Biochemist: The target is a HicA family addiction module toxin from Burkholderiaceae, and the binder is a 76-residue minibinder.

Target: MSKHFSSDKDMHAAIASLVRDGWTHQTKGRGKHPKVIAPNGRAMSYPLTPSDWRAVRNLRRDAARLAALPRGKSRQG

Starting binder: SRDLDDAIDDAFDVGDKVDENGLPPDSVISQYQWVLDDLQEAWNAFPGQRSARARRRYRRFRRRARRAIRRIRRAQ

Folding the sequences together gives this model.
């Protein structure tokens, strides 16, 4: 929505889509490793400034894989 | 400030998630490569925060990441 998820349009759209679907977006202050957390509690990080198109493709594929996995050990703080 | 410690904590968190999630080989490599780059940047940016603990964890993470990448590349 009003949040800026990435300077790359495709990455921003991918993260925004996940958030719209119920994923939680988490930013560590000055860190470069923002996270998205699936409804099942599994999380993945993504590059704030991706170096190439494969980062966006990998995000979408990996998000689908994460959502299909059993509940992980990670917890929201 | 704890900027370097936060970056090291974040790197281990990324590595733990990569290992826990069983990501495909190309994602494992790309995740470890970019987090190594970001960790190196933080290391260089905050020389005054390089405590003995920070140095040990920094070295440990780098070895872990390089080992993971090497293992995948040998299997391919």

What is the site like?

Structural biologist: It spans the target's basic loop from Arg30 to His33, a strand around Ala43 and Ser45, and a helix bearing Arg61, Asp62 and Arg65. All structures and outcomes here are computed, with none confirmed by experiment. Each variant is compared with the baseline, the best design so far.

Biochemist: True or false: Leu23Asn with Ser27Gln weakens the binder.

Structural biologist: True, it is predicted to be far weaker. Binder Leu23 rests against target Asp62, and Ser27 hydrogen-bonds to target Arg61 and Asp62. The variant has no reliable placement, and neither replacement can be blamed alone.

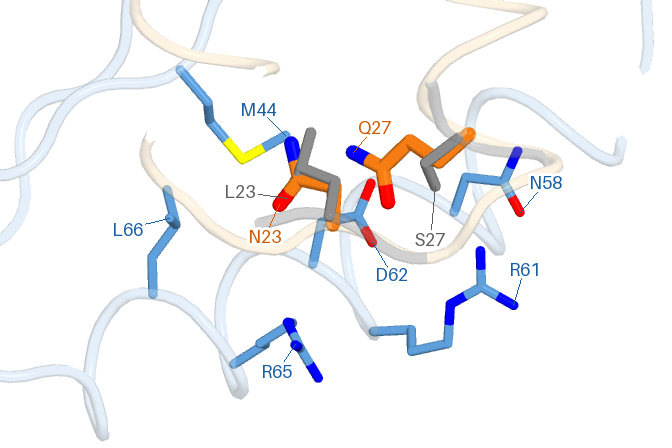
Leu23Asn and Ser27Gln are overlaid on the baseline pose near target Arg61 and Asp62, with old side chains gray, new ones orange and target residues blue. In every panel, a dashed line is a polar contact in that particular model; the discussion ignores those that don't recur across predictions.

Biochemist: Does Asp37Arg with Ile72Ala push affinity up or down?

Structural biologist: Up, by prediction, making this the baseline. In binder helix 2, Asp37 has no steady contact, whereas arginine grazes target Ser51. Position 72 makes no steady contact either way, so the contacts explain little.

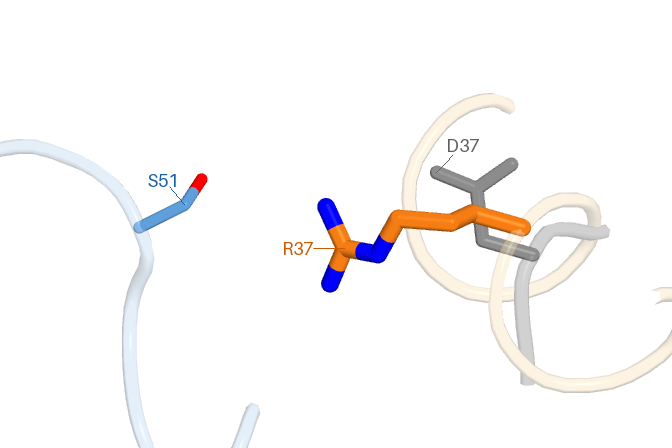
Asp37Arg is shown beside target Ser51.

Biochemist: So if I introduce Asp13Tyr and Ser27Asn, does binding go down?

Structural biologist: Yes, predicted binding drops sharply, with no dependable pose. Tyrosine cannot keep Asp13's salt bridge to target Lys35, and asparagine may disturb Ser27's hydrogen bonds. Either could be responsible.

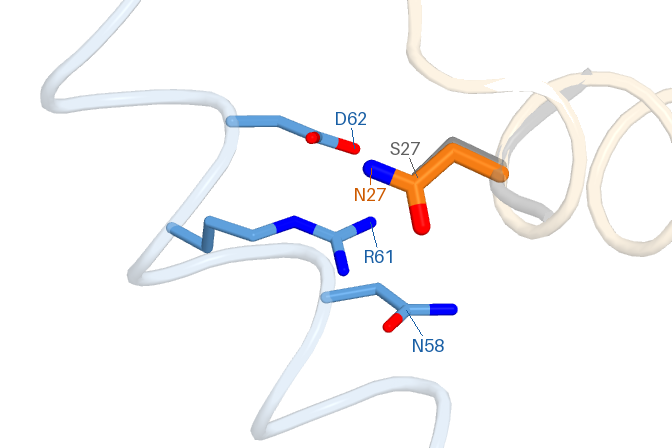
Ser27Asn is overlaid on the baseline pose near target Asn58, Arg61 and Asp62.

Biochemist: Does binding get worse or better with Trp34Asn and Glu41Arg?

Structural biologist: Worse, the prediction says. Binder Trp34 lies against target Tyr46 and Pro47. Asparagine keeps the Pro47 contact and hydrogen-bonds to target Ser51, perhaps a poor exchange for a broad ring. Neither side chain at 41 steadily engages the target.

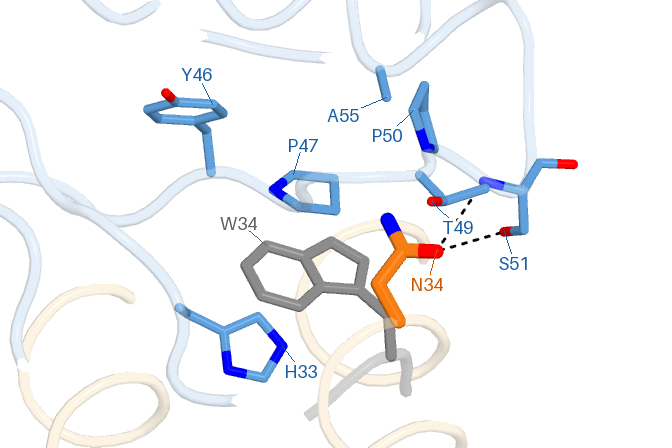
Trp34Asn is shown with target Tyr46, Pro47 and Ser51.

Biochemist: Is Lys17Trp an upgrade?

Structural biologist: No, a large predicted downgrade. Lys17, in binder helix 1, sits against target Ala43. With tryptophan no convincing complex emerges, possibly because the rigid ring cannot fit where flexible lysine does.

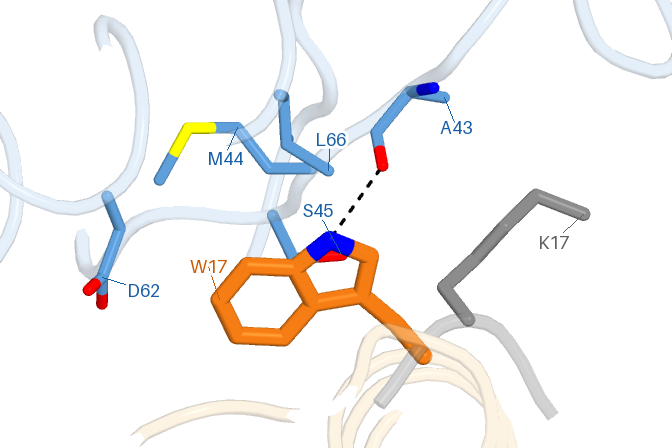
Lys17Trp is shown with target Ala43, Met44 and Ser45.

Biochemist: Is it true that Val14Pro leaves binding unaffected?

Structural biologist: No, binding is expected to drop. Binder Val14 touches target His33 and Ser45, while proline holds no steady contact and the pose changes. Proline lacks a backbone amide hydrogen, so it may distort helix 1.

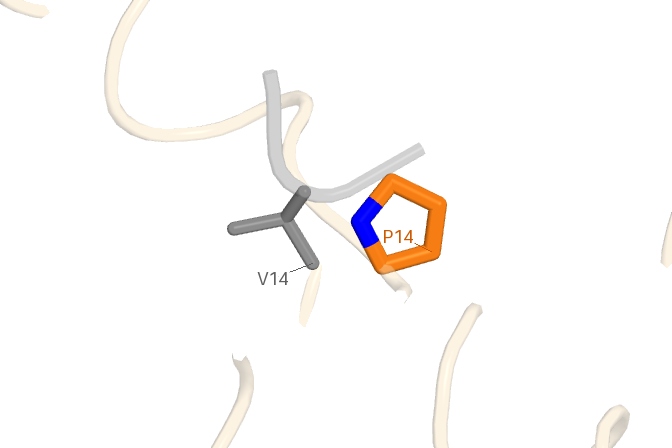
Val14Pro is shown with the old binder overlaid on the new pose.

Biochemist: True or false: Asn21Trp with Glu41Gln weakens binding.

Structural biologist: True, modelled binding is much weaker and the placement uncertain. Binder Asn21 hydrogen-bonds to the target's Ala43 backbone and touches its Leu66. Glu41 has no steady partner, so I suspect the bulky tryptophan, though it is not isolated.

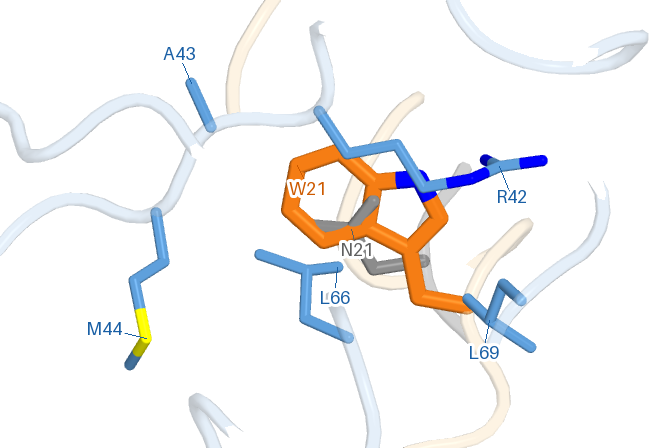
Asn21Trp is shown with target Arg42, Ala43 and Leu66.

Biochemist: In your opinion, does Leu23Arg move affinity up or down?

Structural biologist: Far down, as computed, with no trustworthy pose. Leucine in this binder loop rests on target Asp62. Arginine might seem a natural partner for aspartate, but nearby target Arg61 and Arg65 may repel it.

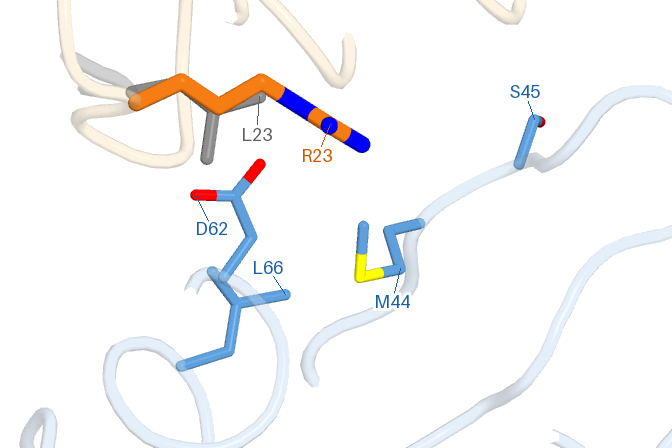
Leu23Arg is overlaid on the baseline pose near target Asp62 and Leu66.

Biochemist: If I introduce Asp10Ile and Asp26Ala, does binding fall?

Structural biologist: Yes, predicted binding falls steeply, and no clear pose remains. Binder Asp10 hydrogen-bonds to target His33, and Asp26 forms a salt bridge with target Arg61. Nonpolar side chains can supply neither interaction.

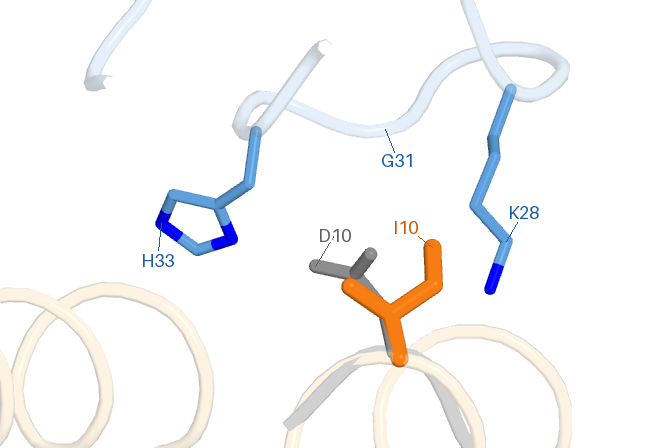
Asp10Ile is overlaid on the baseline pose near target Lys28, Gly31 and His33.

Biochemist: Can you tell me whether Asp3Trp binds worse or better?

Structural biologist: Far better, by prediction, and it becomes the baseline. Asp3's salt bridge to target Arg30 gives way to a ring lying against Arg30 and Gly31, while binder Asp6 takes up the salt bridge. Adding packing while keeping a charge pair may outweigh the contacts lost by binder Val14 and Val35.

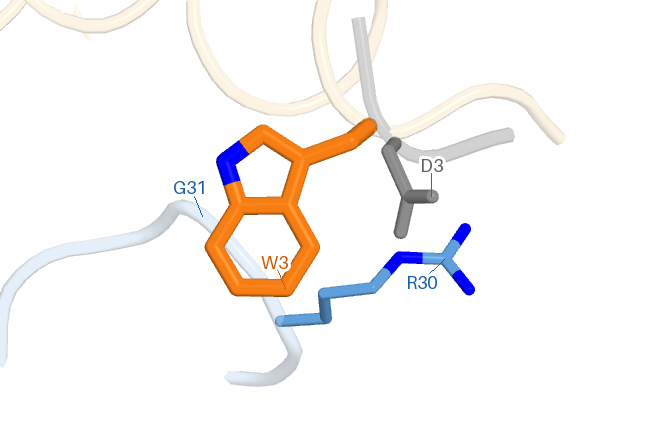
Asp3Trp is shown with target Arg30 and Gly31.

Biochemist: Is Gln40Asp an upgrade?

Structural biologist: No, more of a predicted sidegrade, so the baseline stays. Neither side chain steadily touches the target, which probably explains the indifference.

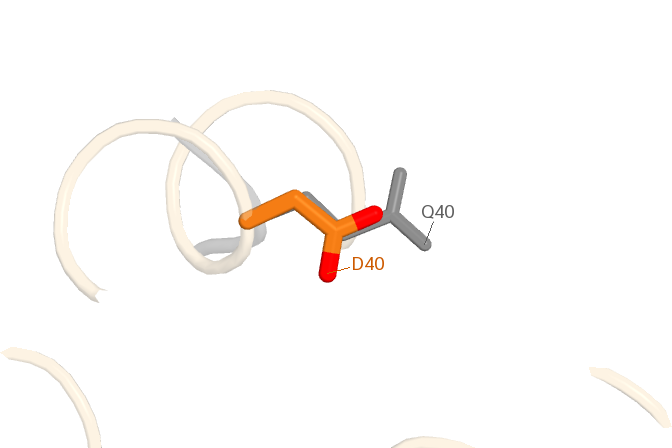
Gln40Asp is shown with no target residue close enough to draw.

Biochemist: Is it true that Trp34Asn alone leaves binding unaffected?

Structural biologist: No, computed binding drops greatly. In this baseline, Trp34 spreads across target His33, Ser45, Tyr46 and Pro47, whereas asparagine only brushes Pro47. That suggests the ring's broad surface anchors helix 2.

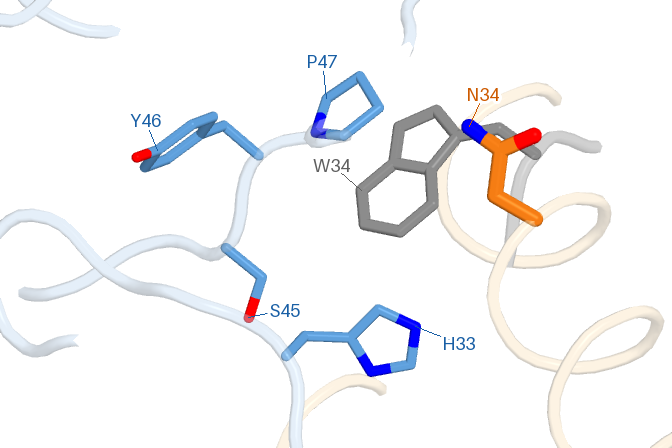
Trp34Asn is shown with target His33, Ser45, Tyr46 and Pro47.

Biochemist: True or false: Arg2Asp with Asp26Glu makes a weaker binder.

Structural biologist: False; predicted binding barely shifts, and the baseline stands. Binder position 2 skims target Arg30 either way. Glu26 keeps the salt bridge to target Arg61 but not Arg57, and binder Ser27 loses its hydrogen bond to Arg61. The remaining charge pair may suffice.

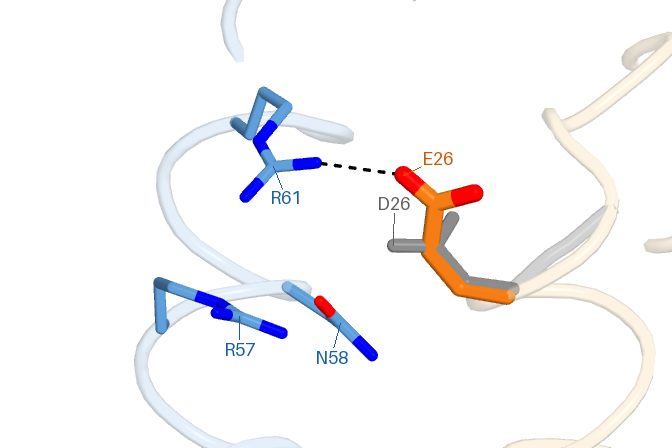
Asp26Glu is shown with target Arg57, Asn58 and Arg61.

Biochemist: Which way do you think Asp10Thr pushes affinity?

Structural biologist: Far down, in the prediction. Binder Asp10 leans on target Lys32 and hydrogen-bonds to both backbone and side chain of target His33. Threonine merely touches His33, and binder Trp3 loses target Gly31. The carboxylate appears to secure this loop.

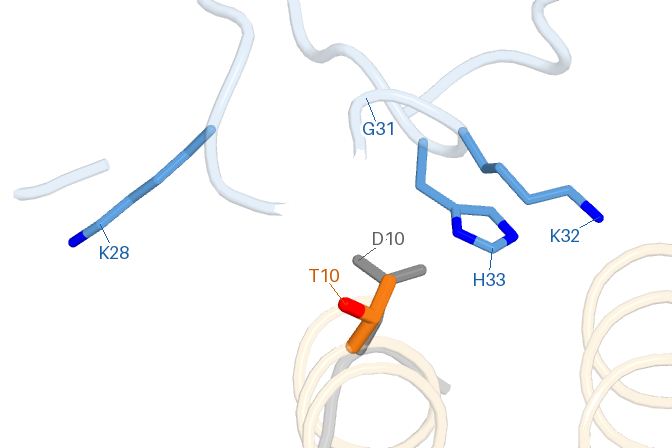
Asp10Thr is shown with target Lys28, Gly31, Lys32 and His33.

Biochemist: So with Trp3Tyr and Glu41Ala, does binding go down?

Structural biologist: No, predicted binding goes up, and both enter the baseline. Tyrosine covers target Arg30 and Gly31 as tryptophan does, and position 41 still lacks a steady partner. Binder Lys17 regains target Ala43, but the contacts don't reveal which replacement helps.

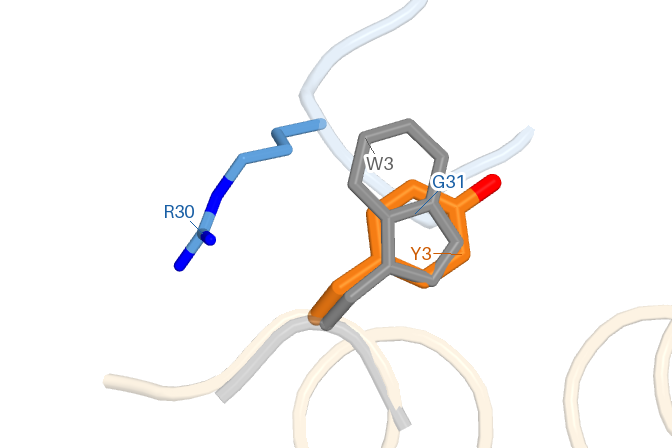
Trp3Tyr is shown with target Arg30 and Gly31.

Biochemist: Is binding worse or better with Asp10Thr plus Ser30Thr?

Structural biologist: Much worse, as modelled. Threonine at 10 again forfeits the hydrogen bonds to target His33, and binder Ser1 and Asp6 lose contacts with that loop. Binder position 30 grazes target Asn58 either way, so Asp10Thr is the likely cause.

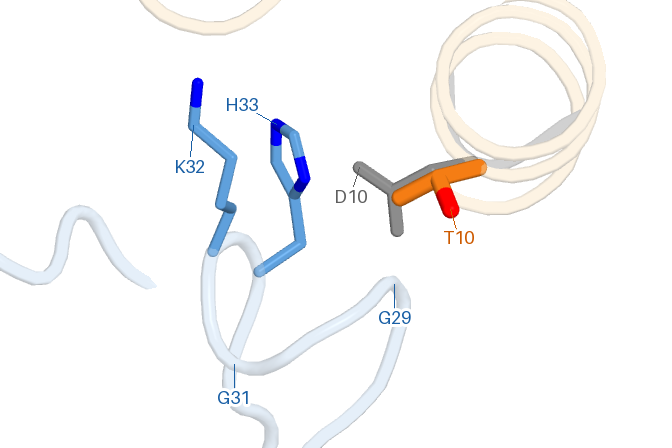
Asp10Thr is shown with target Gly29, Gly31, Lys32 and His33.

Biochemist: Is Ala7Phe with Ser27Tyr an upgrade?

Structural biologist: No, a severe predicted downgrade, without a credible pose. Binder Ala7 lightly touches target Gly31, and Ser27 hydrogen-bonds to target Arg61 and Asp62. An aromatic ring could crowd either spot.

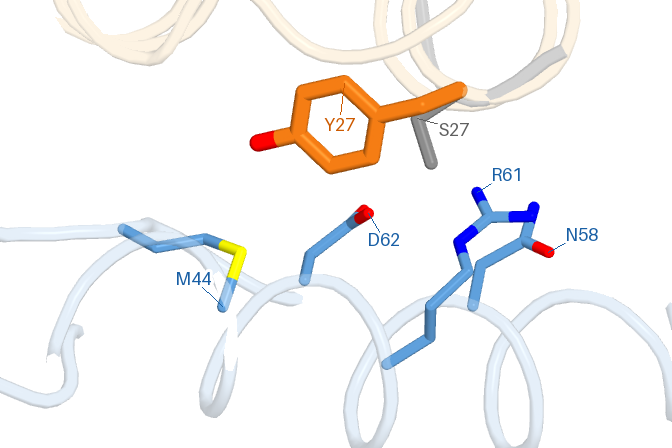
Ser27Tyr is overlaid on the baseline pose near target Arg61 and Asp62.

Biochemist: Is it true that Arg2Asn with Gln31Asn leaves binding unaffected?

Structural biologist: Yes, predicted binding is essentially unaffected, and the baseline stays. Binder position 2 still skims target Arg30. Gln31 hydrogen-bonds to the target's Ser45 backbone, which the shorter asparagine hardly reaches, so that bond seems dispensable here.

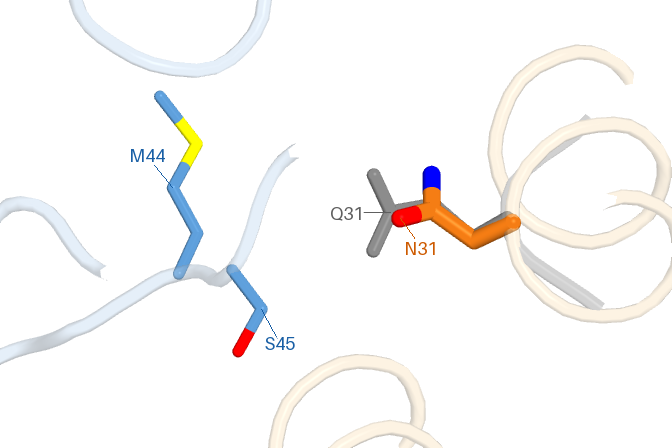
Gln31Asn is shown with target Met44 and Ser45.

Biochemist: Which design ranks best overall?

Structural biologist: The one carrying Asp3Tyr, Asp37Arg, Glu41Ala and Ile72Ala. Its interface is confidently modelled, and it is predicted to bind far better than the start.

Its sequence: SRYLDDAIDDAFDVGDKVDENGLPPDSVISQYQWVLRDLQAAWNAFPGQRSARARRRYRRFRRRARRAIRRARRAQ

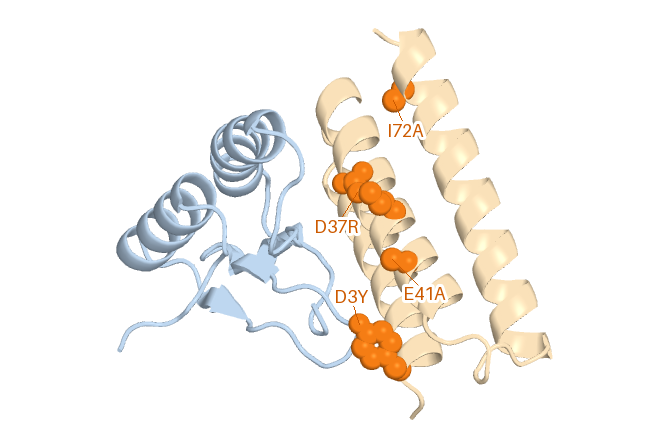
The whole final complex shows the target in pale blue, the binder in pale orange and side chains that differ from the start as orange spheres.

Biochemist: What does this target want from a binder?

Structural biologist: The predictions favor an aromatic ring at binder position 3 against target Arg30 and Gly31, aspartate at 10 bonding to target His33, and tryptophan at 34 covering target His33 and Ser45 through Pro47. Acidic residues at 6, 13 and 26 complement target Arg30, Lys35 and Arg61, though none is varied alone.

They also favor keeping the binder's Val14, Lys17 and Leu23, and avoiding proline, tryptophan and arginine at those respective positions. The compact hydrogen-bonding residues Asn21 and Ser27 look worth preserving, although that evidence comes from paired replacements. Binder positions 2, 31 and 40 appear more forgiving.